# Reading a minibinder's interface with a DUF2141 protein

The target is a DUF2141 domain-containing protein from Treponema.

Target sequence: MKKIIFIFTILLTVFTGLYSEETGPEFEVTLNITNIETIEGKLFLSIYQDAQSFKKKEPLKTVSVQVDGKEMTITEKLPQGEYVFFVYQDINKNDKLDRNFLGMPKEPVGYGNHKGGRPGGFNKLKIEIKENKSVDIKLFKI

Starting binder sequence: SKSPEELKKEEEELEKIEKEQEEIDKYIEELRERLRKKREENPNAGKNEDDPDYGNAKWTLEMLEERYAEFKKDPVYEPVLPELERLIDKLKKI

Predicted complex (target, then binder):
């Protein structure tokens, strides 16, 4: 009985330590979301880690926050890497981004590193995170 | 010929497109007004893709032209082509 418990404890500790080392050092990313014209609903932040996941709309992380102002800040911790940051405002509370017949979003959206026009793919929008960083995301509606 | 269910779906789709064309027209007018205000301060402002409003206008024009080309291939969409053309022409002047 005591020997079995000891072995079990050592095994559990090893597994816990092994999984903890996947996370490496993280940086604080501050996302400043601006131009929130309607104080309603939620913001959904999606963070993408590579081009394939961005194309398939399979985010690394999704965060939602209640809208309470015309400007909002979301803080996230991320390992060193390249990321795309996408935000949409879910005003009608259906937890999805509706699109018109052109494929344009029907609710406000924004991207980090977007300069106007068609956003493009991961390589055009990516932001390198290798230190604590501030990212500005200005919402627009089509 | 088409079933009653197909005709109903087509009518609903066309009505949705017509309403969305109105929303797009409002968006285009917002972009034009923002560009107009910028150009009052600096006549050279808002004339390239570095300007977000000009960039979004060009992006909207691209989407309209792509959809117009697709819709021209199918007679079902003939009723919405005139307004689509008007929106395209409006953005080409921006």
């Amino acid at each position: 009985m005591k020997k079995i418990i000891f072995i079990f404890t050592i095994l559990l500790t090893v597994f816990t330590g092994l999984y903890s080392e996947e996370t490496g050092p993280e940086f604080e990313v501050t996302l400043n979301i601006t131009n929130i014209e309607t104080i309603e609903g939620k913001l959904f932040l999606s963070i993408y880690q590579d081009a394939q996941s961005f194309k398939k709309k399979e985010p690394l992380k999704t965060v939602s926050v209640q809208v309470d102002g015309k400007e909002m800040t979301i803080t996230e911790k991320l390992p060193q890497g390249e990321y795309v940051f996408f935000v949409y405002q879910d005003i009608n509370k259906n937890d999805k981004l509706d699109r018109n017949f052109l494929g344009m979003p029907k609710e406000p959206v924004g991207y980090g590193n977007h300069k106007g026009g068609r956003p493009g793919g991961f390589n055009k929008l990516k932001i390198e995170i290798k230190e604590n960083k501030s990212v500005d995301i200005k919402l627009f509606k089509i | 010929s088409k079933s009653p269910e197909e005709l109903k779906k087509e009518e609903e789709e066309l009505e949705k497109i017509e309403k969305e064309q109105e929303e797009i027209d409002k968006y285009i007018e917002e972009l034009r007004e923002r560009l107009r205000k910028k150009r009052e301060e600096n006549p050279n402002a808002g004339k390239n893709e570095d300007d977000p409003d000009y960039g979004n206008a060009k992006w909207t024009l691209e989407m309209l032209e792509e959809r117009y080309a697709e819709f021209k291939k199918d007679p079902v969409y003939e009723p919405v082509l005139p307004e689509l053309e008007r929106l395209i022409d409006k953005l080409k002047k921006i």

Every structure and binding outcome here is a computational prediction, and none comes from an experiment.

## Around the target's F101 loop

Binder N56 and R67, on helix 2, hydrogen-bond to the backbones of target G117 and F101 respectively, and R67 also lies against F101 and L102. Would N56T with R67K tighten or loosen the predicted grip? Probably neither.

Both hydrogen bonds disappear, as does binder M63's contact with target L102, but T56 touches G117 and K67 stays against F101 and L102. Those bonds seem dispensable when such packing remains. The starting binder stays the incumbent, the best design so far and the one to which substitutions are applied.

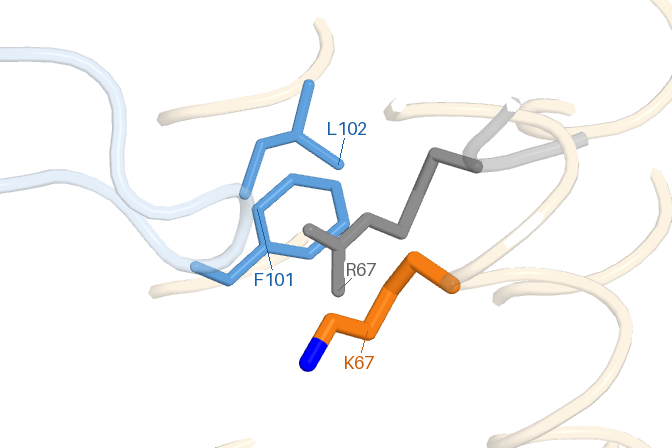
R67K beside target F101 and L102, with the old side chain gray, the new one orange and target residues blue. The close-ups each come from a single predicted structure, whose polar contacts are dashed; the text counts only contacts that most of the models share.

On helix 1, binder E20 touches target N100 and F101, hydrogen-bonds to the F101 backbone and forms a salt bridge with K106. Could E20L give a tighter hold? No, the predicted hold is far looser.

The binder can no longer be placed reliably on the target. Leucine offers neither a charge nor a side-chain hydrogen bond, so a polar anchor has probably been lost.

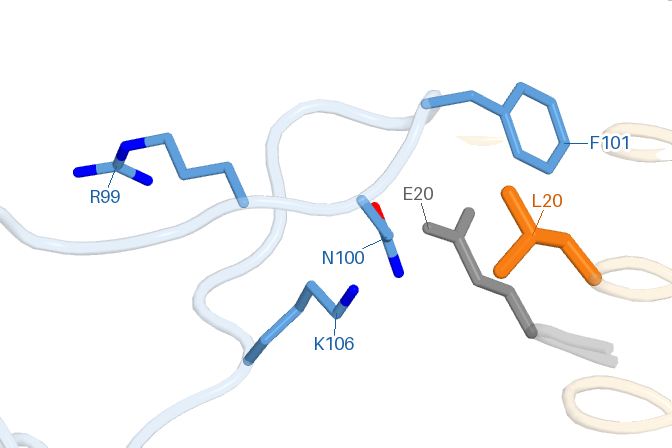
E20L with target R99, N100, F101 and K106.

Binder F71, on helix 2, rests against target F101. Where does F71V stand relative to the incumbent? Behind it in predicted binding.

V71 still reaches F101, but binder E20, Q21 and I24 stop packing against it. The larger ring may hold F101 where helix 1 can meet it.

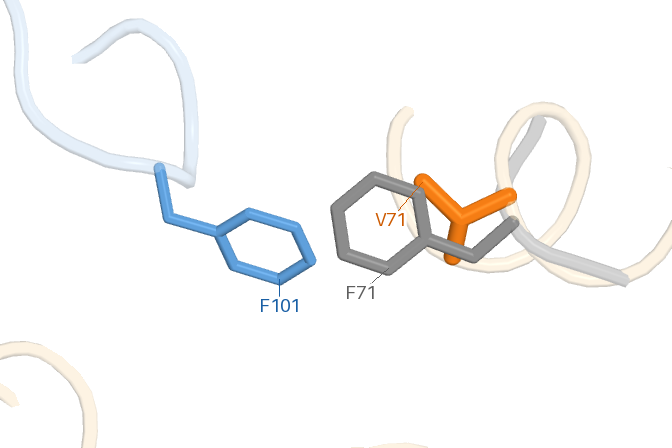
F71V and target F101, with the old binder overlaid on the new pose.

Binder I17 meets target F101 from helix 1. Does I17M compromise predicted binding? No, it roughly matches the incumbent, which stays in place.

Methionine keeps the contact, suggesting that this side of the ring accepts either a branched or a flexible hydrophobic neighbor.

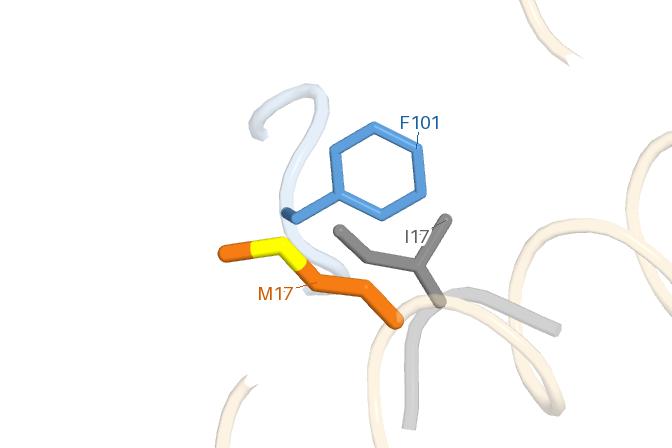
I17M next to target F101.

## Across the face from F101 to I142

Binder Y27 lies against target M104 and I142, while binder W59 spans G117, R118, P119, F140 and I142. Would Y27K with W59E tighten or loosen the modelled grip? Likely neither, and the pair is not kept.

K27 only grazes M104 and I142, and E59 trades broad packing for contact and a salt bridge with R118. The pose shifts: binder E13 and K16 meet target F101 as Q21 and I24 leave it, and E20 loses its K106 salt bridge but gains a hydrogen bond to the L102 backbone. The gains may offset the losses.

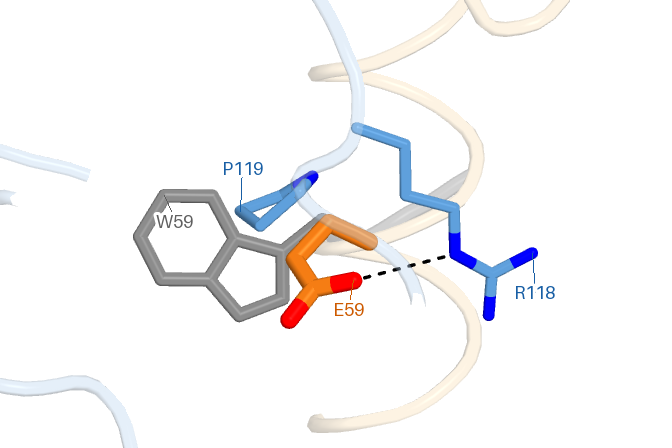
W59E with target R118 and P119, the old binder superimposed on the new pose.

Binder E20 still holds the target's F101 backbone and K106 in the incumbent. Could E20Y give a tighter hold? No, the computed hold is much looser.

No dependable pose emerges. Tyrosine can form hydrogen bonds, but its bulky, neutral ring is presumably a poor substitute for a carboxylate here.

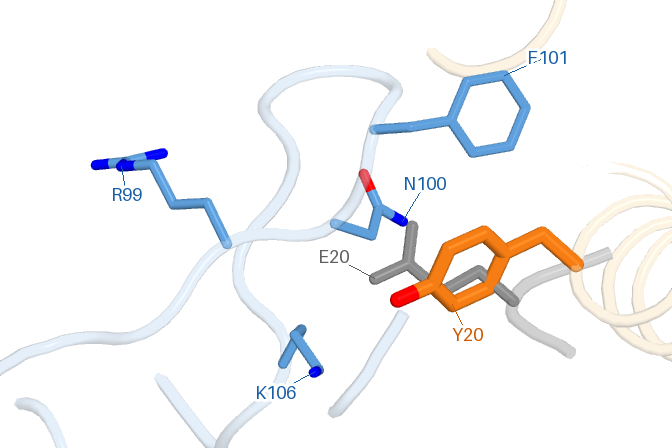
E20Y among target R99, N100, F101 and K106.

Binder I24 contacts target F101, L102 and M104, E62 brushes target R118, and R67 lies along F101 and L102, bonding to the F101 backbone. Where does a design with I24Y, E62Q and R67F stand? Far behind the incumbent in predicted binding.

Its placement on the target is uncertain. The added rings might crowd the F101 loop, but no single substitution can be blamed.

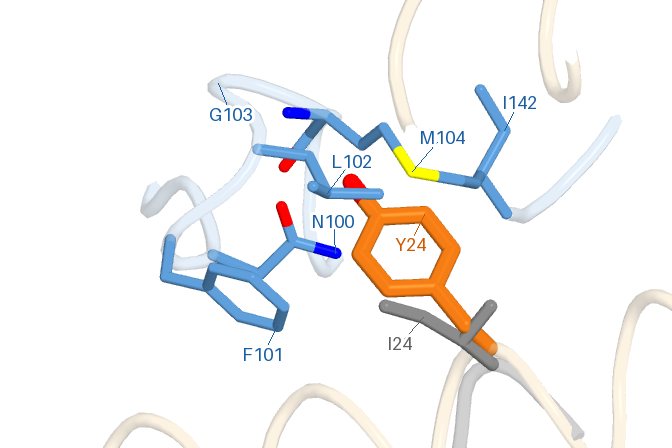
I24Y, laid onto the earlier design's pose, with target N100, F101, L102, G103, M104 and I142.

Binder D51 sits in a loop with no lasting target contact, and T60 on helix 2 just reaches target M104. Does D51Y with T60L compromise binding? No, the prediction is about level, and the incumbent remains.

Y51 finds no steady partner, while L60 settles against M104. Binder R67 gains a hydrogen bond to the target's L102 backbone and N56 loses its bond to G117, so the changes may cancel.

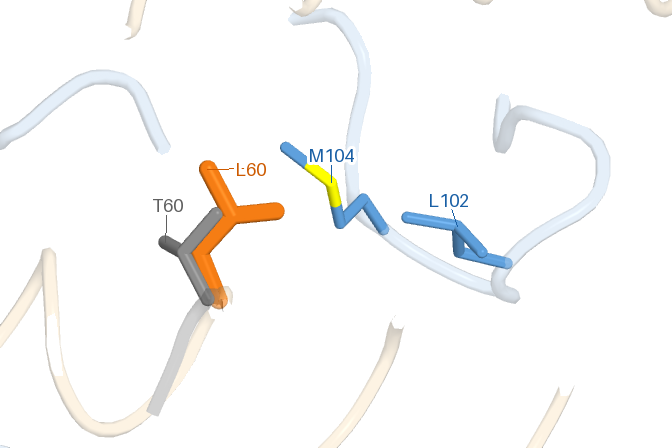
T60L beside target L102 and M104.

Binder E20 ties onto target N100, F101 and K106, P52 skims target K115 to G117, and W59 covers G117 to P119, F140 and I142. Would E20Q, P52N and W59Y together tighten or loosen the predicted grip? Loosen it.

Q20 keeps only its packing against F101. N52 touches F140 and hydrogen-bonds to the K141 backbone, while Y59 meets M104 and R118. Binder N56 loses its bond to G117, and binder L84 leaves F101. Losing E20's polar contacts is a plausible cause, though the smaller ring at 59 could contribute.

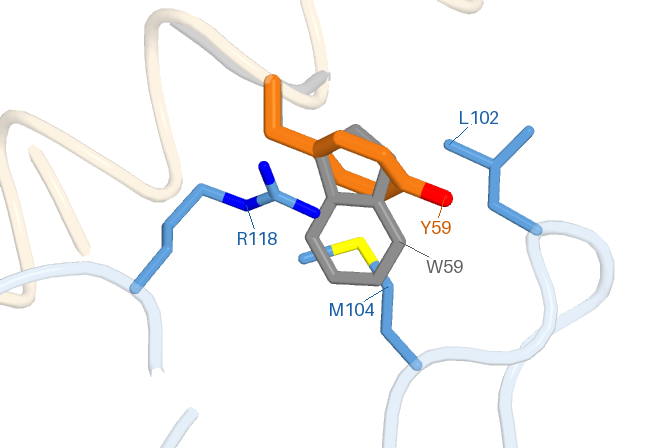
W59Y with target L102, M104 and R118, the old binder overlaid on the new pose.

Along helix 2, binder G55 scarcely meets target G117, N56 bonds to that glycine's backbone, and L64 touches target L102. Could G55L, N56M and L64F give a tighter hold? Yes, the predicted hold is tighter, and this design becomes the incumbent.

L55 rests against G116, M56 reaches G117, F140 and I142, and F64 stays with L102. Binder W59 also gains contact with target M104. Glycines leave their backbone exposed, and larger nonpolar side chains may cover it well, although the three substitutions share the credit here.

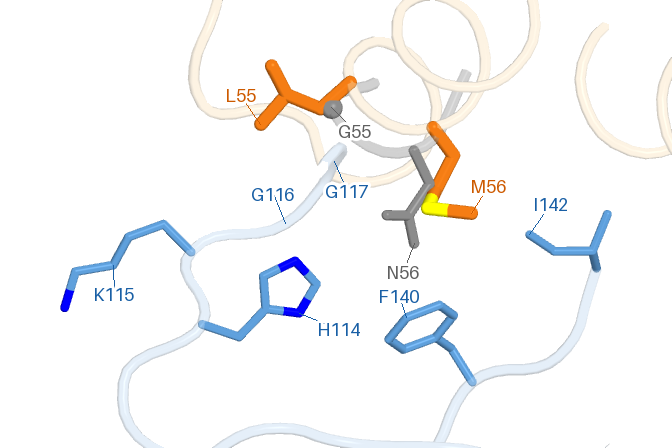
N56M and G55L with target H114, K115, G116, G117, F140 and I142.

## The pocket for F101 and its flanks

Binder Q21 on helix 1 and L84 on helix 3 both touch target F101. Where does Q21Y with L84W stand against the new incumbent? Behind it in modelled binding.

W84 contacts F101 and L102, but Y21 hardly reaches F101, and binder R67 and F71 no longer pack against it. The extra bulk probably disturbs the ring's seat between the helices.

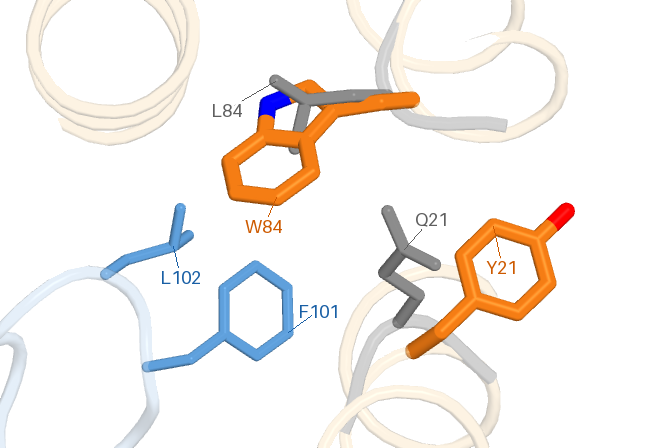
L84W and Q21Y near target F101 and L102.

Binder E20 bonds to the target's F101 backbone and K106, while L55 lies against target G116. Could E20P with L55Y tighten the hold? No, it is predicted to be far looser.

No trustworthy pose is found. Proline removes the carboxylate and may distort helix 1, which could explain the result without telling us anything about Y55.

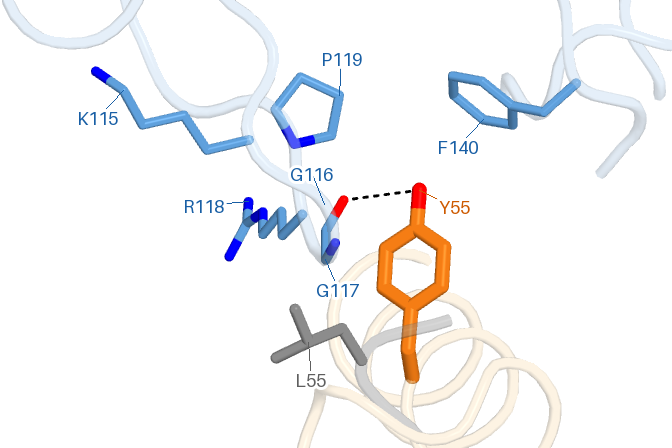
L55Y with target K115, G116, G117, R118, P119 and F140.

Binder I17, E20 and R67 all touch target F101, the latter two also bonding to its backbone. Does combining I17V, E20L and R67K compromise predicted binding? Yes, severely.

The complex has no reliable arrangement. E20L did similar damage alone, whereas R67K was tolerated alongside N56T, so position 20 is the likeliest cause.

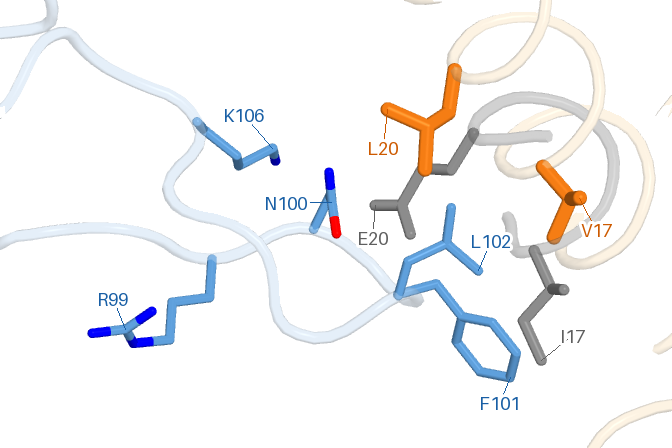
E20L and I17V with target R99, N100, F101, L102 and K106.

Binder L84 meets target F101 from helix 3. Could L84M give a tighter hold? Yes, the computed hold is tighter, and M84 is carried forward.

Methionine keeps the contact, while binder F64 now also reaches F101 and T60 settles against target M104. An unbranched, flexible chain may let the ring seat more comfortably than leucine does, without the bulk of tryptophan.

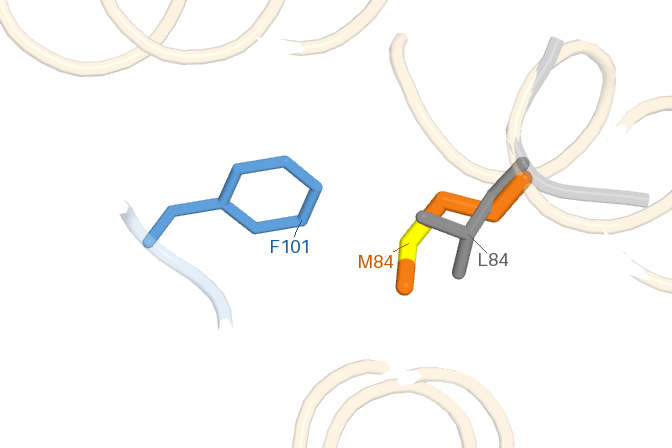
L84M beside target F101.

## Contacts with L102, M104 and the rim

In the incumbent, binder Y27 touches target I142, and F64 touches target F101 and L102. Where does Y27Q with F64L stand? Ahead in predicted binding, making it the new incumbent.

Q27 keeps I142, the restored L64 touches only L102, and binder L55 extends to target G117. These contacts do not clearly explain the gain. They do show that a favorable design needs no aromatic ring at either position.

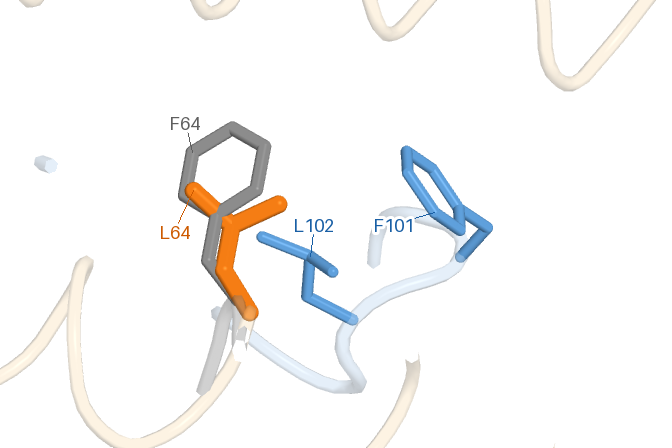
F64L with target F101 and L102.

Binder Q27 now lies against target I142, and T60 against target M104. Does Q27K with T60L compromise predicted binding? No, it about matches the incumbent, which is retained.

Both contacts persist, and K27 adds a hydrogen bond to the target's K141 backbone. Such a bond may do little more than replace one made with water.

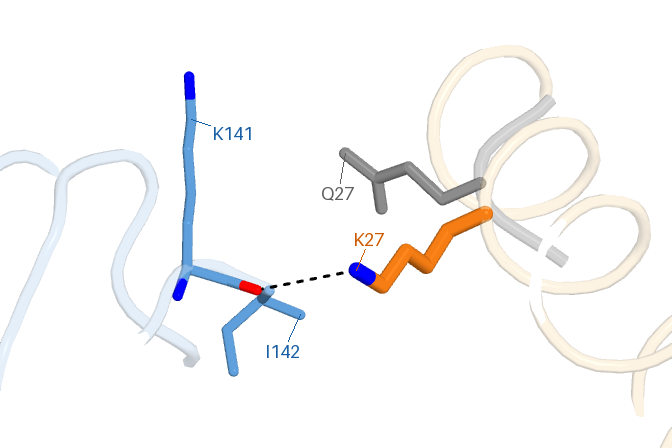
Q27K beside target K141 and I142.

Binder E20 and E66 form salt bridges with target K106 and R118 respectively, and L64 rests against target L102. Would E20L, L64K and E66I tighten or loosen the predicted grip? Loosen it greatly.

The binder finds no dependable position. E20L may be enough to explain this, though a charge beside L102 and the loss of a partner for R118 could add to the cost.

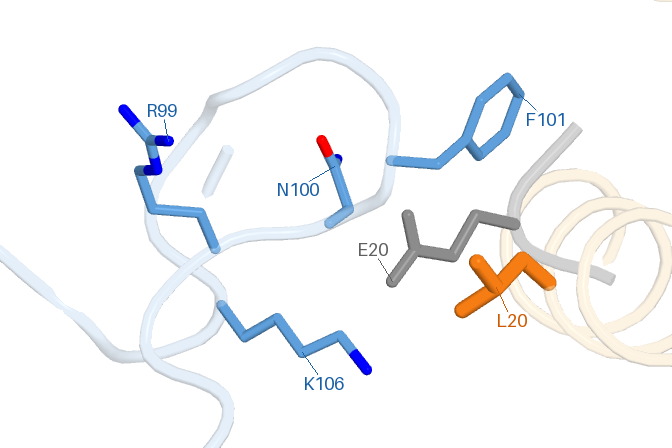
E20L shown with target R99, N100, F101 and K106.

## The interface as a whole

The best design of the series carries Y27Q, G55L, N56M and L84M. It is predicted to bind far better than the start, and its interface is modelled with confidence.

Final binder sequence: SKSPEELKKEEEELEKIEKEQEEIDKQIEELRERLRKKREENPNAGKNEDDPDYLMAKWTLEMLEERYAEFKKDPVYEPVLPEMERLIDKLKKI

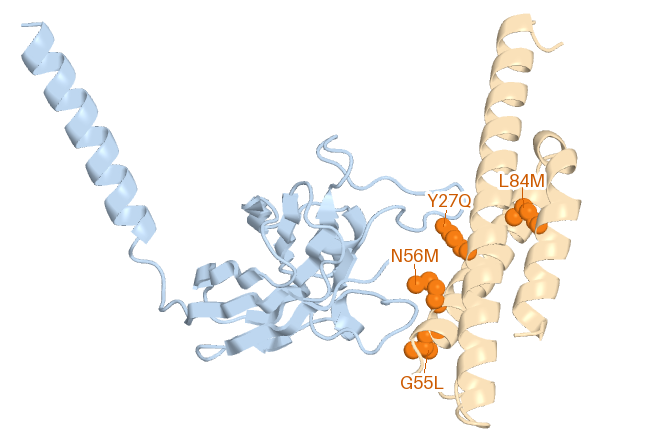
The final complex, with the target pale blue, the binder pale orange and side chains that differ from the start as orange spheres.

The predictions favor a snug, largely hydrophobic pocket for target F101, built from binder I17, Q21, I24, R67, F71 and M84, with I24, M63, L64 and R67 meeting the neighboring L102. Phenylalanine is preferred to valine at 71 and methionine to leucine at 84, while 17 accepts isoleucine or methionine. At the pocket's edge they favor glutamate at 20, which reaches the target's F101 backbone and K106. Every design that replaces it falls behind.

Across target G116 to P119, F140 and I142, the favored design lays down nonpolar L55, M56 and W59, with E62 and E66 pairing with target R118. Binder positions 27 and 60 look permissive, and even W59 can give way to glutamate when accompanied by Y27K and a shifted pose. The predictions argue chiefly against removing the carboxylate at 20, shrinking F71, and crowding F101 with added aromatic rings, as in the combinations at 21 and 84 or at 24 and 67.